User: The target is a phosphohydrolase from Candidatus Woesearchaeota.

Target sequence: MDPIKIIQKYYRKDSKEYKIILEHSKLVAKKALEIAEKLEKKGIKLDKKFIKEAAMLHDIGCIKTNSKSVGRGKEHYVKHGILGREILEKENLPKHALVAERHIGVGIKKEQTKKLGLPKRDMLPTTIEEEIVCYADLFYSKKDDKETTLEEIRKEVKTWSKNCLDRFENMVKKFE

Starting nanobody, numbered sequentially along the chain: EVQLVESGGGLVQAGGSLRLSCVASGISIKNKAFAWYRQPPGNERDWVATIDGSYTSYADSVKGRFTVSRDNAKNTLYLQMNSLEPEDTATYYCWDILREIWGQGTLVTVSS

Folding the sequences together gives this model.
């Protein structure tokens, strides 16, 4: 499927929102595919077409949020994952929808989802493809095209919680 | 070997109801993500509903009429279809979202 055509259903092609989301999603997709290539050389079977598509679509829900840079809706930015899931299910992409819900940070456990005003359920990547997209996303902010270093990410994740740091370090072991 | 087997399809009059079953073997359905799809004659497969733990969601065309559920003891997923319309005529499939495993399908025909 062409993820750009799906993004264009929700984002006007001449908008700043579209430019920011498209550029960010392309960087994340490139990083995710680089990780996938390295893993395949180690004999791990991966669906690279799915990884590319999921990475391109992971932030589609941002349009429904109140973010001044990437949104035109009224929902809090923290909801962009669940809103993306809803969009992608309606686009006949329930597998990609799981990535959208589960990509935030290093995943969000149900104890924290309730505190953030999200539905009380785990929103954690559960497959290697979901983890690759979640991990790749950590390296790029929507503010520029610069790749964040591993040590900068580690510092940030450490401020979130011990559980987040543990999940991050497990991803580092799998993907670095 | 993981297998999904749908049943419960058939011919029903418009306004009627059917309950479809999807029996899983080789995997526990507990807390896993599954979807129902349907393929109308001569068309592509369309998403109908998702069940993922306690989360459920539905396509707009079936919302309020269809309900997805599971029985962990029987390792079975259900799709309860009420107020059926001729446009609901399709082969219905259950799908293990993450393993990408399809059942063989069960045909539902809704006559006017």
């Amino acid at each position: 499927m062409d993820p750009i055509k799906i993004i264009q259903k929700y984002y006007r092609k001449d908008s700043k929102e579209y430019k920011i989301i498209l550029e960010h999603s392309k960087l994340v997709a490139k990083k995710a595919l680089e990780i996938a290539e390295k893993l395949e050389k180690k004999g791990i079977k991966l669906d690279k077409k799915f990884i590319k598509e999921a990475a391109m679509l992971h932030d589609i829900g941002c349009i429904k949020t109140n973010s001044k840079s990437v949104g035109r809706g009224k929902e809090h930015y923290v909801k962009h994952g669940i809103l993306g899931r809803e969009i992608l299910e309606k686009e006949n992409l329930p597998k990609h929808a799981l990535v959208a819900e589960r990509h935030i940070g290093v995943g969000i456990k149900k104890e924290q989802t309730k505190k953030l005003g999200l539905p009380k359920r785990d929103m954690l990547p559960t497959t290697i493809e979901e983890e690759i997209v979640c991990y790749a996303d950590l390296f790029y902010s929507k503010k520029d095209d610069k790749e964040t270093t591993l040590e900068e990410i580690r510092k940030e994740v450490k401020t979130w919680s011990k559980n987040c740091l543990d999940r991050f370090e497990n991803m580092v072991k799998k993907f670095e | 070997e993981v297998q999904l087997v749908e049943s419960g399809g058939g011919l029903v009059q418009a306004g009627g109801s059917l309950r479809l079953s999807c029996v899983a073997s080789g995997i526990s359905i507990k807390n896993k993500a599954f979807a129902w799809y349907r393929q109308p004659p001569g068309n592509e497969r369309d998403w109908v509903a998702t069940i993922d733990g306690s989360y459920t969601s539905y396509a707009d065309s079936v919302k309020g009429r269809f309900t997805v559920s599971r029985d962990n003891a029987k390792n079975t997923l259900y799709l309860q279809m009420n107020s059926l319309e001729p446009e609901d005529t399709a082969t219905y499939y259950c799908w293990d979202i993450l393993r990408e495993i399809w059942g063989q399908g069960t045909l539902v025909t809704v006559s006017s």

Advisor: All structures and outcomes here are computed predictions, not laboratory measurements.

User: Round 1 is Ser57Asp, in the binder's CDR2. What does it do?

Advisor: Ser57 hydrogen-bonds to the target's Glu89. With aspartate, predicted binding is sharply reduced, and no reliable pose emerges. Trading a hydroxyl donor for a negative charge beside a glutamate probably turns attraction into repulsion. The starting design remains the incumbent, the best so far.

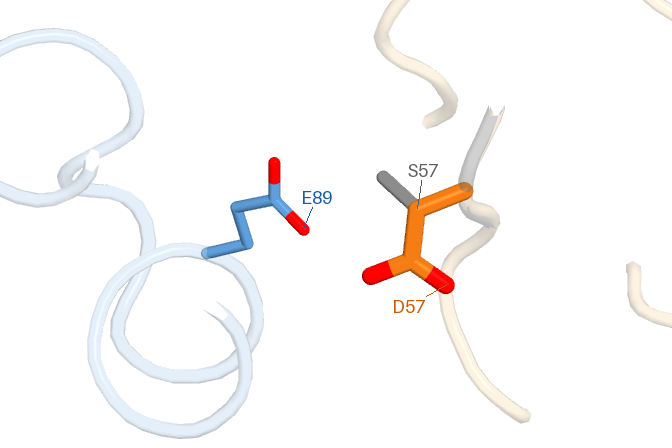
Ser57Asp overlaid on the earlier pose near target Glu89, with the old side chain gray, the new one orange and target residues blue. Dashes in these pictures mark polar contacts in a single prediction; a bond that most other predictions lack is treated as absent in the text.

User: What about Tyr55Asn, in the same loop?

Advisor: Tyr55 lies against the target's Arg85, Glu89 and Arg121, and hydrogen-bonds to Glu89. The variant is a much poorer predicted binder, and its placement is uncertain. Asparagine is polar, but likely too short to cover the surface the ring does.

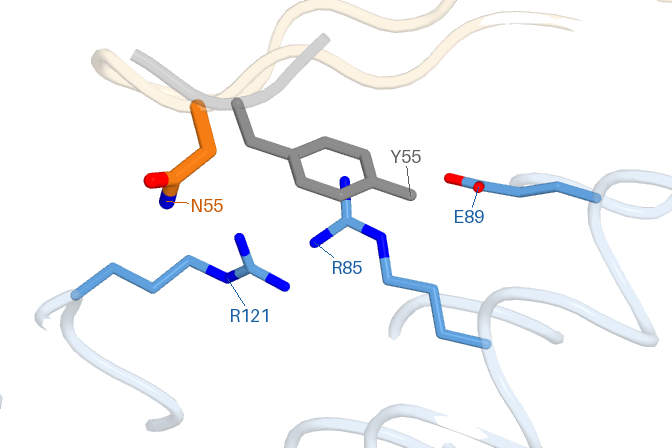
Tyr55Asn with target Arg85, Glu89 and Arg121.

User: Round 3 combines Thr50Leu + Trp95Met + Glu100Met. How does that fare?

Advisor: Thr50, in CDR2, only grazes the target's Arg85, Glu89 and Pro94. In CDR3, Trp95 rests on target Pro94, while Glu100 packs and forms a salt bridge with target Lys95, close to the similarly charged target Asp47. The set is predicted to be very harmful, leaving no dependable pose. Losing the ring or the salt bridge could matter, but no single replacement can be blamed.

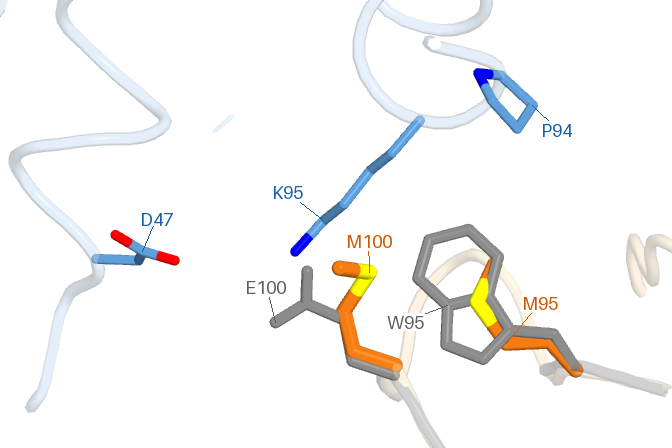
Trp95Met and Glu100Met overlaid on the earlier pose, with target Asp47, Pro94 and Lys95.

User: And Ser28Thr + Ile97Leu + Leu98Gln?

Advisor: Ser28, in CDR1, has no lasting target contact. In CDR3, Ile97 sits against the target's Pro94, Lys95 and Leu98, and the binder's own Leu98 against target Leu98 and Thr127. This combination is expected to enhance affinity and becomes the incumbent.

Thr28 still makes no steady contact, and Leu97 keeps the same partners. Gln98 stays on Thr127 and adds hydrogen bonds to target Thr126 and Glu130. Meanwhile, target Lys90 loses its packing with binder Trp47, its salt bridge with binder Asp60 and its like-charge encounter with binder Lys63. An amide reaching polar partners is a plausible source of the gain, though it is not tested alone.

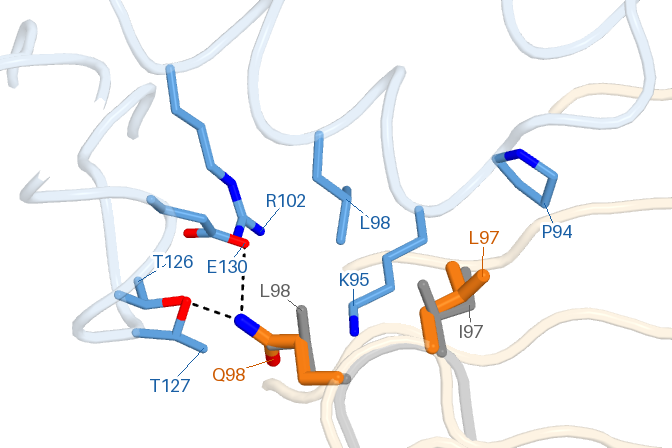
Ile97Leu and Leu98Gln with target Pro94, Lys95, Leu98, Thr126, Thr127 and Glu130.

User: What happens with Glu100Gln on that incumbent?

Advisor: Glu100 still pairs with target Lys95 while lying near target Asp47. Predicted binding is reduced, and the pose becomes uncertain. Glutamine removes the charge conflict with Asp47, but it may give up the salt bridge without establishing a good contact in its place.

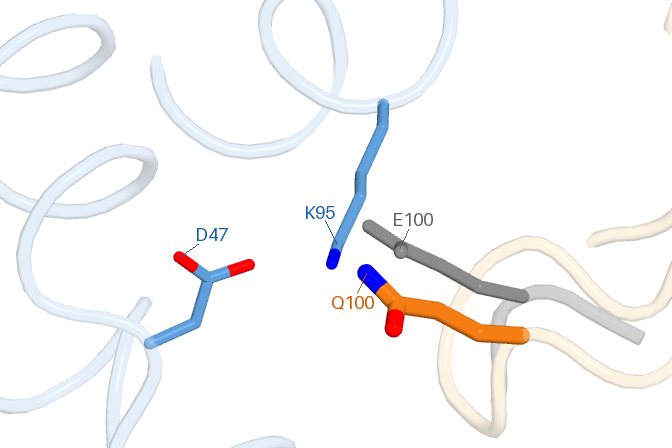
Glu100Gln with target Asp47 and Lys95.

User: Round 6 is Ser57Arg. What is the prediction?

Advisor: The serine being replaced hydrogen-bonds to target Glu89. Arginine is expected to reduce affinity greatly, with no settled binding arrangement. Its charge complements glutamate, yet it fares badly like aspartate, suggesting that the small hydroxyl's fit matters more than charge.

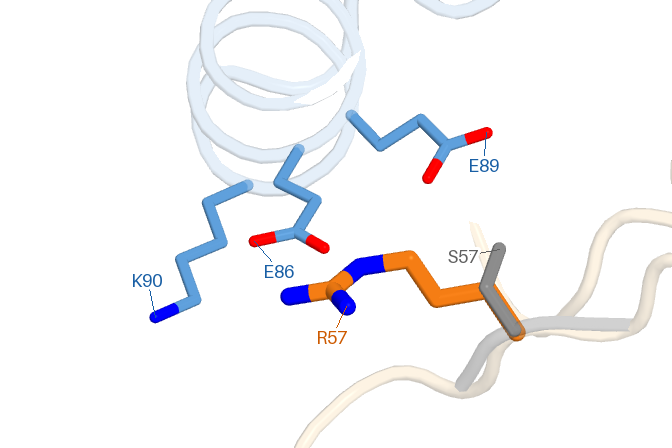
Ser57Arg with target Glu86, Glu89 and Lys90.

User: How about Asp52Glu + Tyr55Glu + Leu97Val?

Advisor: Asp52, in CDR2, forms salt bridges with target Arg85 and Arg102, near target Glu101. Tyr55 covers target Arg85, Glu89 and Arg121, and Leu97 meets target Pro94, Lys95 and Leu98. The result is a far poorer predicted binder that cannot be placed with confidence. It lengthens one acid, swaps a ring for another acid near Glu89, and shrinks a hydrophobic contact. Any of these could contribute.

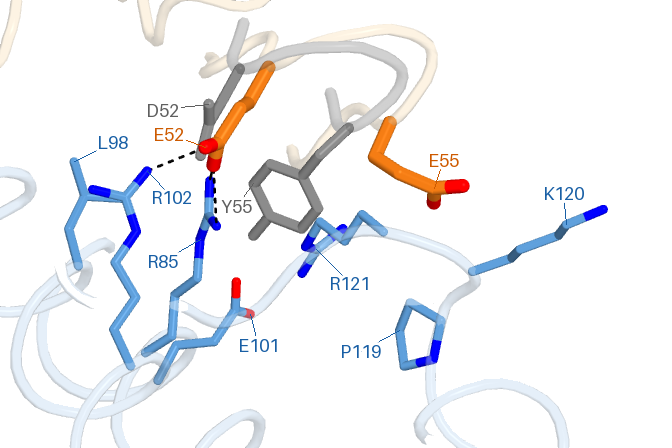
Asp52Glu and Tyr55Glu with target Arg85, Glu101, Arg102 and Arg121 among the residues drawn.

User: What does Asp52Arg do by itself?

Advisor: Asp52 bridges the target's Arg85 and Arg102. Reversing its charge is predicted to be severely harmful, and no trustworthy pose results. A long, positive side chain would forfeit those salt bridges and face arginines, which likely outweighs any attraction to target Glu101.

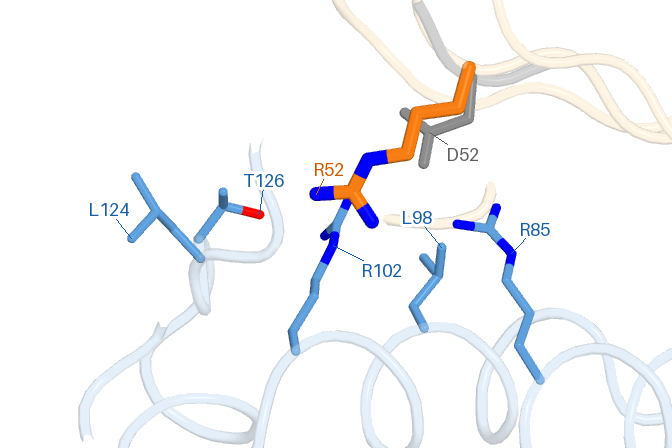
Asp52Arg overlaid on the earlier pose, with target Arg85, Leu98, Arg102, Leu124 and Thr126.

User: Round 9 is Ala33Ile, in CDR1. What follows?

Advisor: Ala33 touches target Leu98. Predicted binding is greatly reduced with isoleucine, and the binder's position is unresolved. A hydrophobic neighbor does not guarantee spare room, and the branched side chain may crowd a spot that a methyl group already fills.

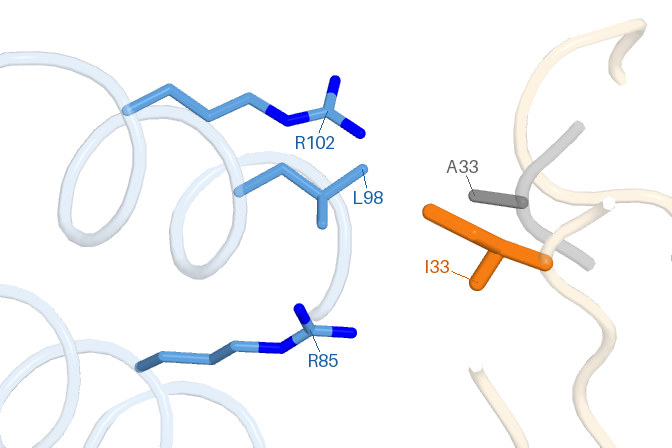
Ala33Ile with target Arg85, Leu98 and Arg102.

User: And Glu100Arg?

Advisor: Glu100 has its salt bridge to target Lys95 and its unfavorable proximity to target Asp47. This variant is a poorer predicted binder. Arg100 still leans on Lys95, but now sets positive charge beside positive charge, which probably accounts for the loss.

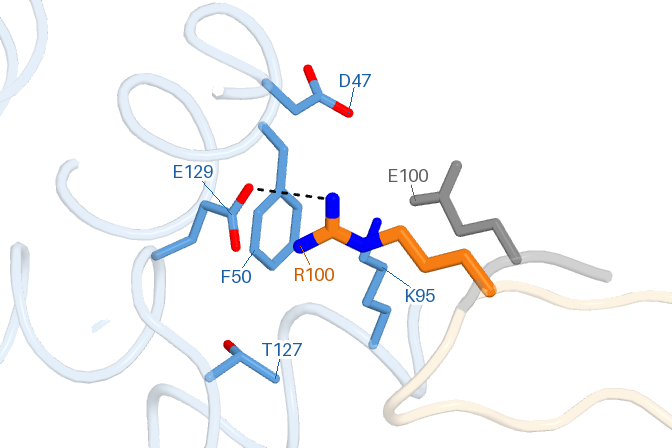
Glu100Arg with target Asp47, Phe50, Lys95, Thr127 and Glu129.

User: What comes of Tyr55Leu?

Advisor: Tyr55 supplies packing across target Arg85, Glu89 and Arg121, plus a hydrogen bond to Glu89. Leucine is expected to reduce affinity substantially, and the modelled pose is unreliable. It has neither the flat ring nor the hydroxyl, so hydrophobic bulk alone seems insufficient. The round 4 design is still the incumbent.

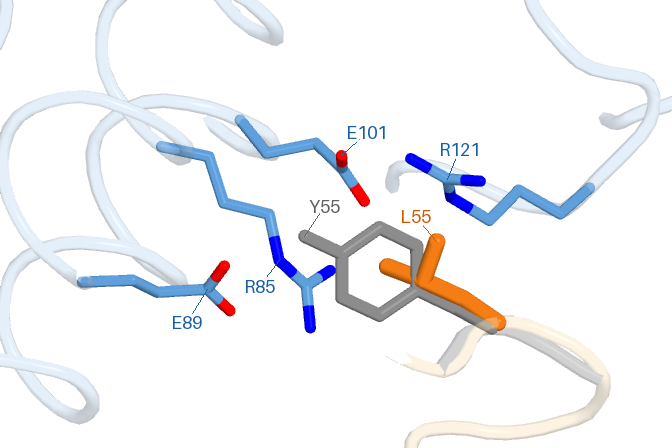
Tyr55Leu with target Arg85, Glu89, Glu101 and Arg121.

User: Round 12 is Glu100Ser. How does it compare?

Advisor: The glutamate again starts out paired with target Lys95 and close to target Asp47. Predicted binding is improved, and this design becomes the incumbent. Ser100 hydrogen-bonds to Lys95, and the repulsion with Asp47 is gone. Since glutamine is also neutral and does not help, removing charge cannot be the whole explanation. A short side chain may place its polar group better for the lysine.

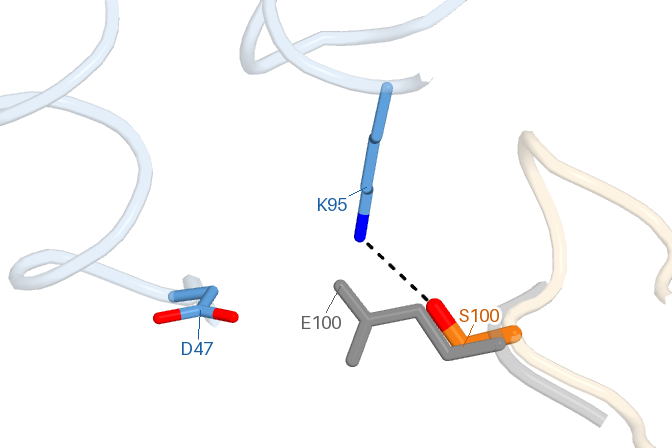
Glu100Ser with target Asp47 and Lys95.

User: What about Ser57Phe?

Advisor: Ser57 retains its hydrogen bond to target Glu89 in the incumbent. Phenylalanine is predicted to be highly harmful and yields no credible pose. Acidic, basic and aromatic replacements all fare badly here, which points to a need for a small hydrogen-bond donor.

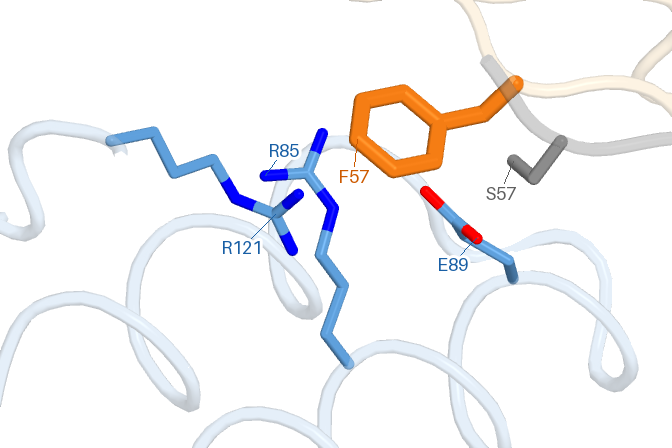
Ser57Phe with target Arg85, Glu89 and Arg121.

User: Round 14 applies Tyr55Leu to the incumbent carrying Ser100. What is the result?

Advisor: Tyr55 has the same partners, target Arg85, Glu89 and Arg121. The variant is again a much poorer predicted binder. This time its contacts can be read: Leu55 still meets both arginines, but neither packs against nor hydrogen-bonds to Glu89. That suggests tyrosine's value lies partly in engaging the glutamate as well.

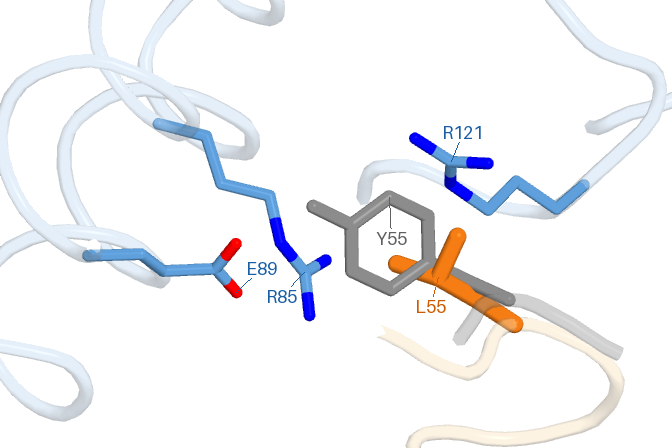
Tyr55Leu with target Arg85, Glu89 and Arg121.

User: And Leu97Ile, which restores the starting residue?

Advisor: Leu97 nestles against target Pro94, Lys95 and Leu98. Isoleucine is expected to enhance affinity, and the variant takes over as incumbent. Ile97 has the same partners, but binder Tyr37 gains a hydrogen bond to the backbone of target Asn92, and binder Trp95 regains its packing on Pro94. Branching closer to the backbone may seat the neighboring residues better. This also hints that Ile97Leu is not the source of the gain in round 4.

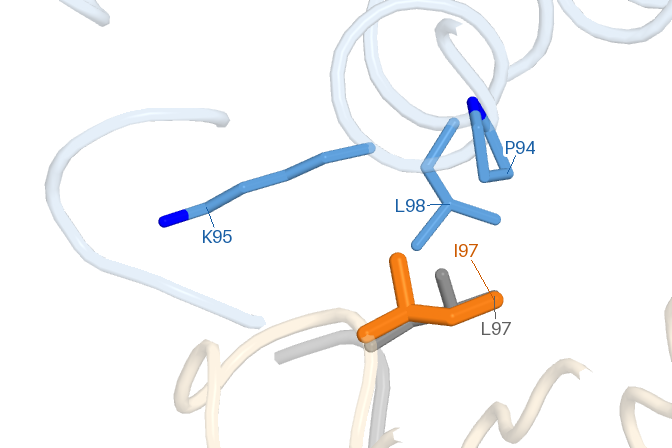
Leu97Ile with target Pro94, Lys95 and Leu98.

User: How does Gln98Ser + Arg99Asn + Ser100Asn fare in CDR3?

Advisor: Gln98 packs against target Leu98 and Thr127 and hydrogen-bonds to target Thr126 and Glu130. Arg99 has no persistent contact, and Ser100 hydrogen-bonds to target Lys95. Predicted binding is reduced, so the incumbent stays.

Ser98 only brushes the target, and neither asparagine holds a contact. Binder Tyr37 gains a further hydrogen bond to target Asn92 and binder Asp52 now packs on target Arg85, apparently without compensating. The lost CDR3 hydrogen bonds are a likely cause, though the replacements cannot be separated.

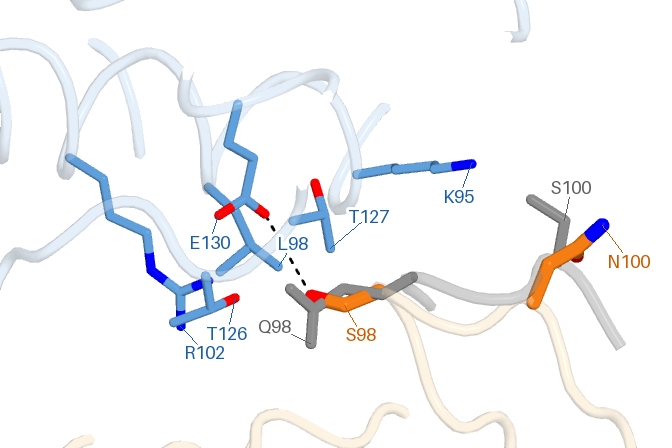
Gln98Ser and Ser100Asn with target Lys95, Leu98, Arg102, Thr126, Thr127 and Glu130.

User: Which design is best overall?

Advisor: The round 15 design, which differs from the start by Ser28Thr + Leu98Gln + Glu100Ser. It is a far better predicted binder than the starting nanobody, with a confidently modelled interface.

Final sequence: EVQLVESGGGLVQAGGSLRLSCVASGITIKNKAFAWYRQPPGNERDWVATIDGSYTSYADSVKGRFTVSRDNAKNTLYLQMNSLEPEDTATYYCWDIQRSIWGQGTLVTVSS

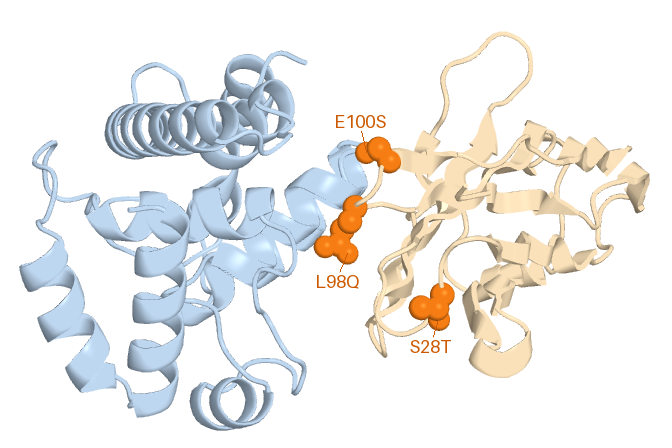
The whole final complex, with the target pale blue, the binder pale orange and side chains that differ from the start as orange spheres.

User: What does this target want from a binder?

Advisor: In CDR2, the predictions favor an acid at binder position 52 for target Arg85 and Arg102, tyrosine at 55 to span Arg85, Glu89 and Arg121, and a small hydroxyl at 57 for Glu89. Binder Thr50 also hydrogen-bonds to that glutamate in the final model.

Around target Pro94, Lys95 and Leu98, they favor close hydrophobic packing: alanine at 33, isoleucine over leucine at 97, and probably tryptophan at 95, which is never changed alone. Framework Tyr37, Arg45 and Trp47 hydrogen-bond to target Asn92, but their importance is untested.

Further along CDR3, they favor serine at 100 for target Lys95 and, less certainly, glutamine at 98, long enough to reach target Thr126 and Glu130. Thr28 has no demonstrated role.

The changes they disfavor are positive charge at 52 or 100, glutamine at 100, extra bulk at 33, charge or bulk at 57, and loss of the tyrosine at 55.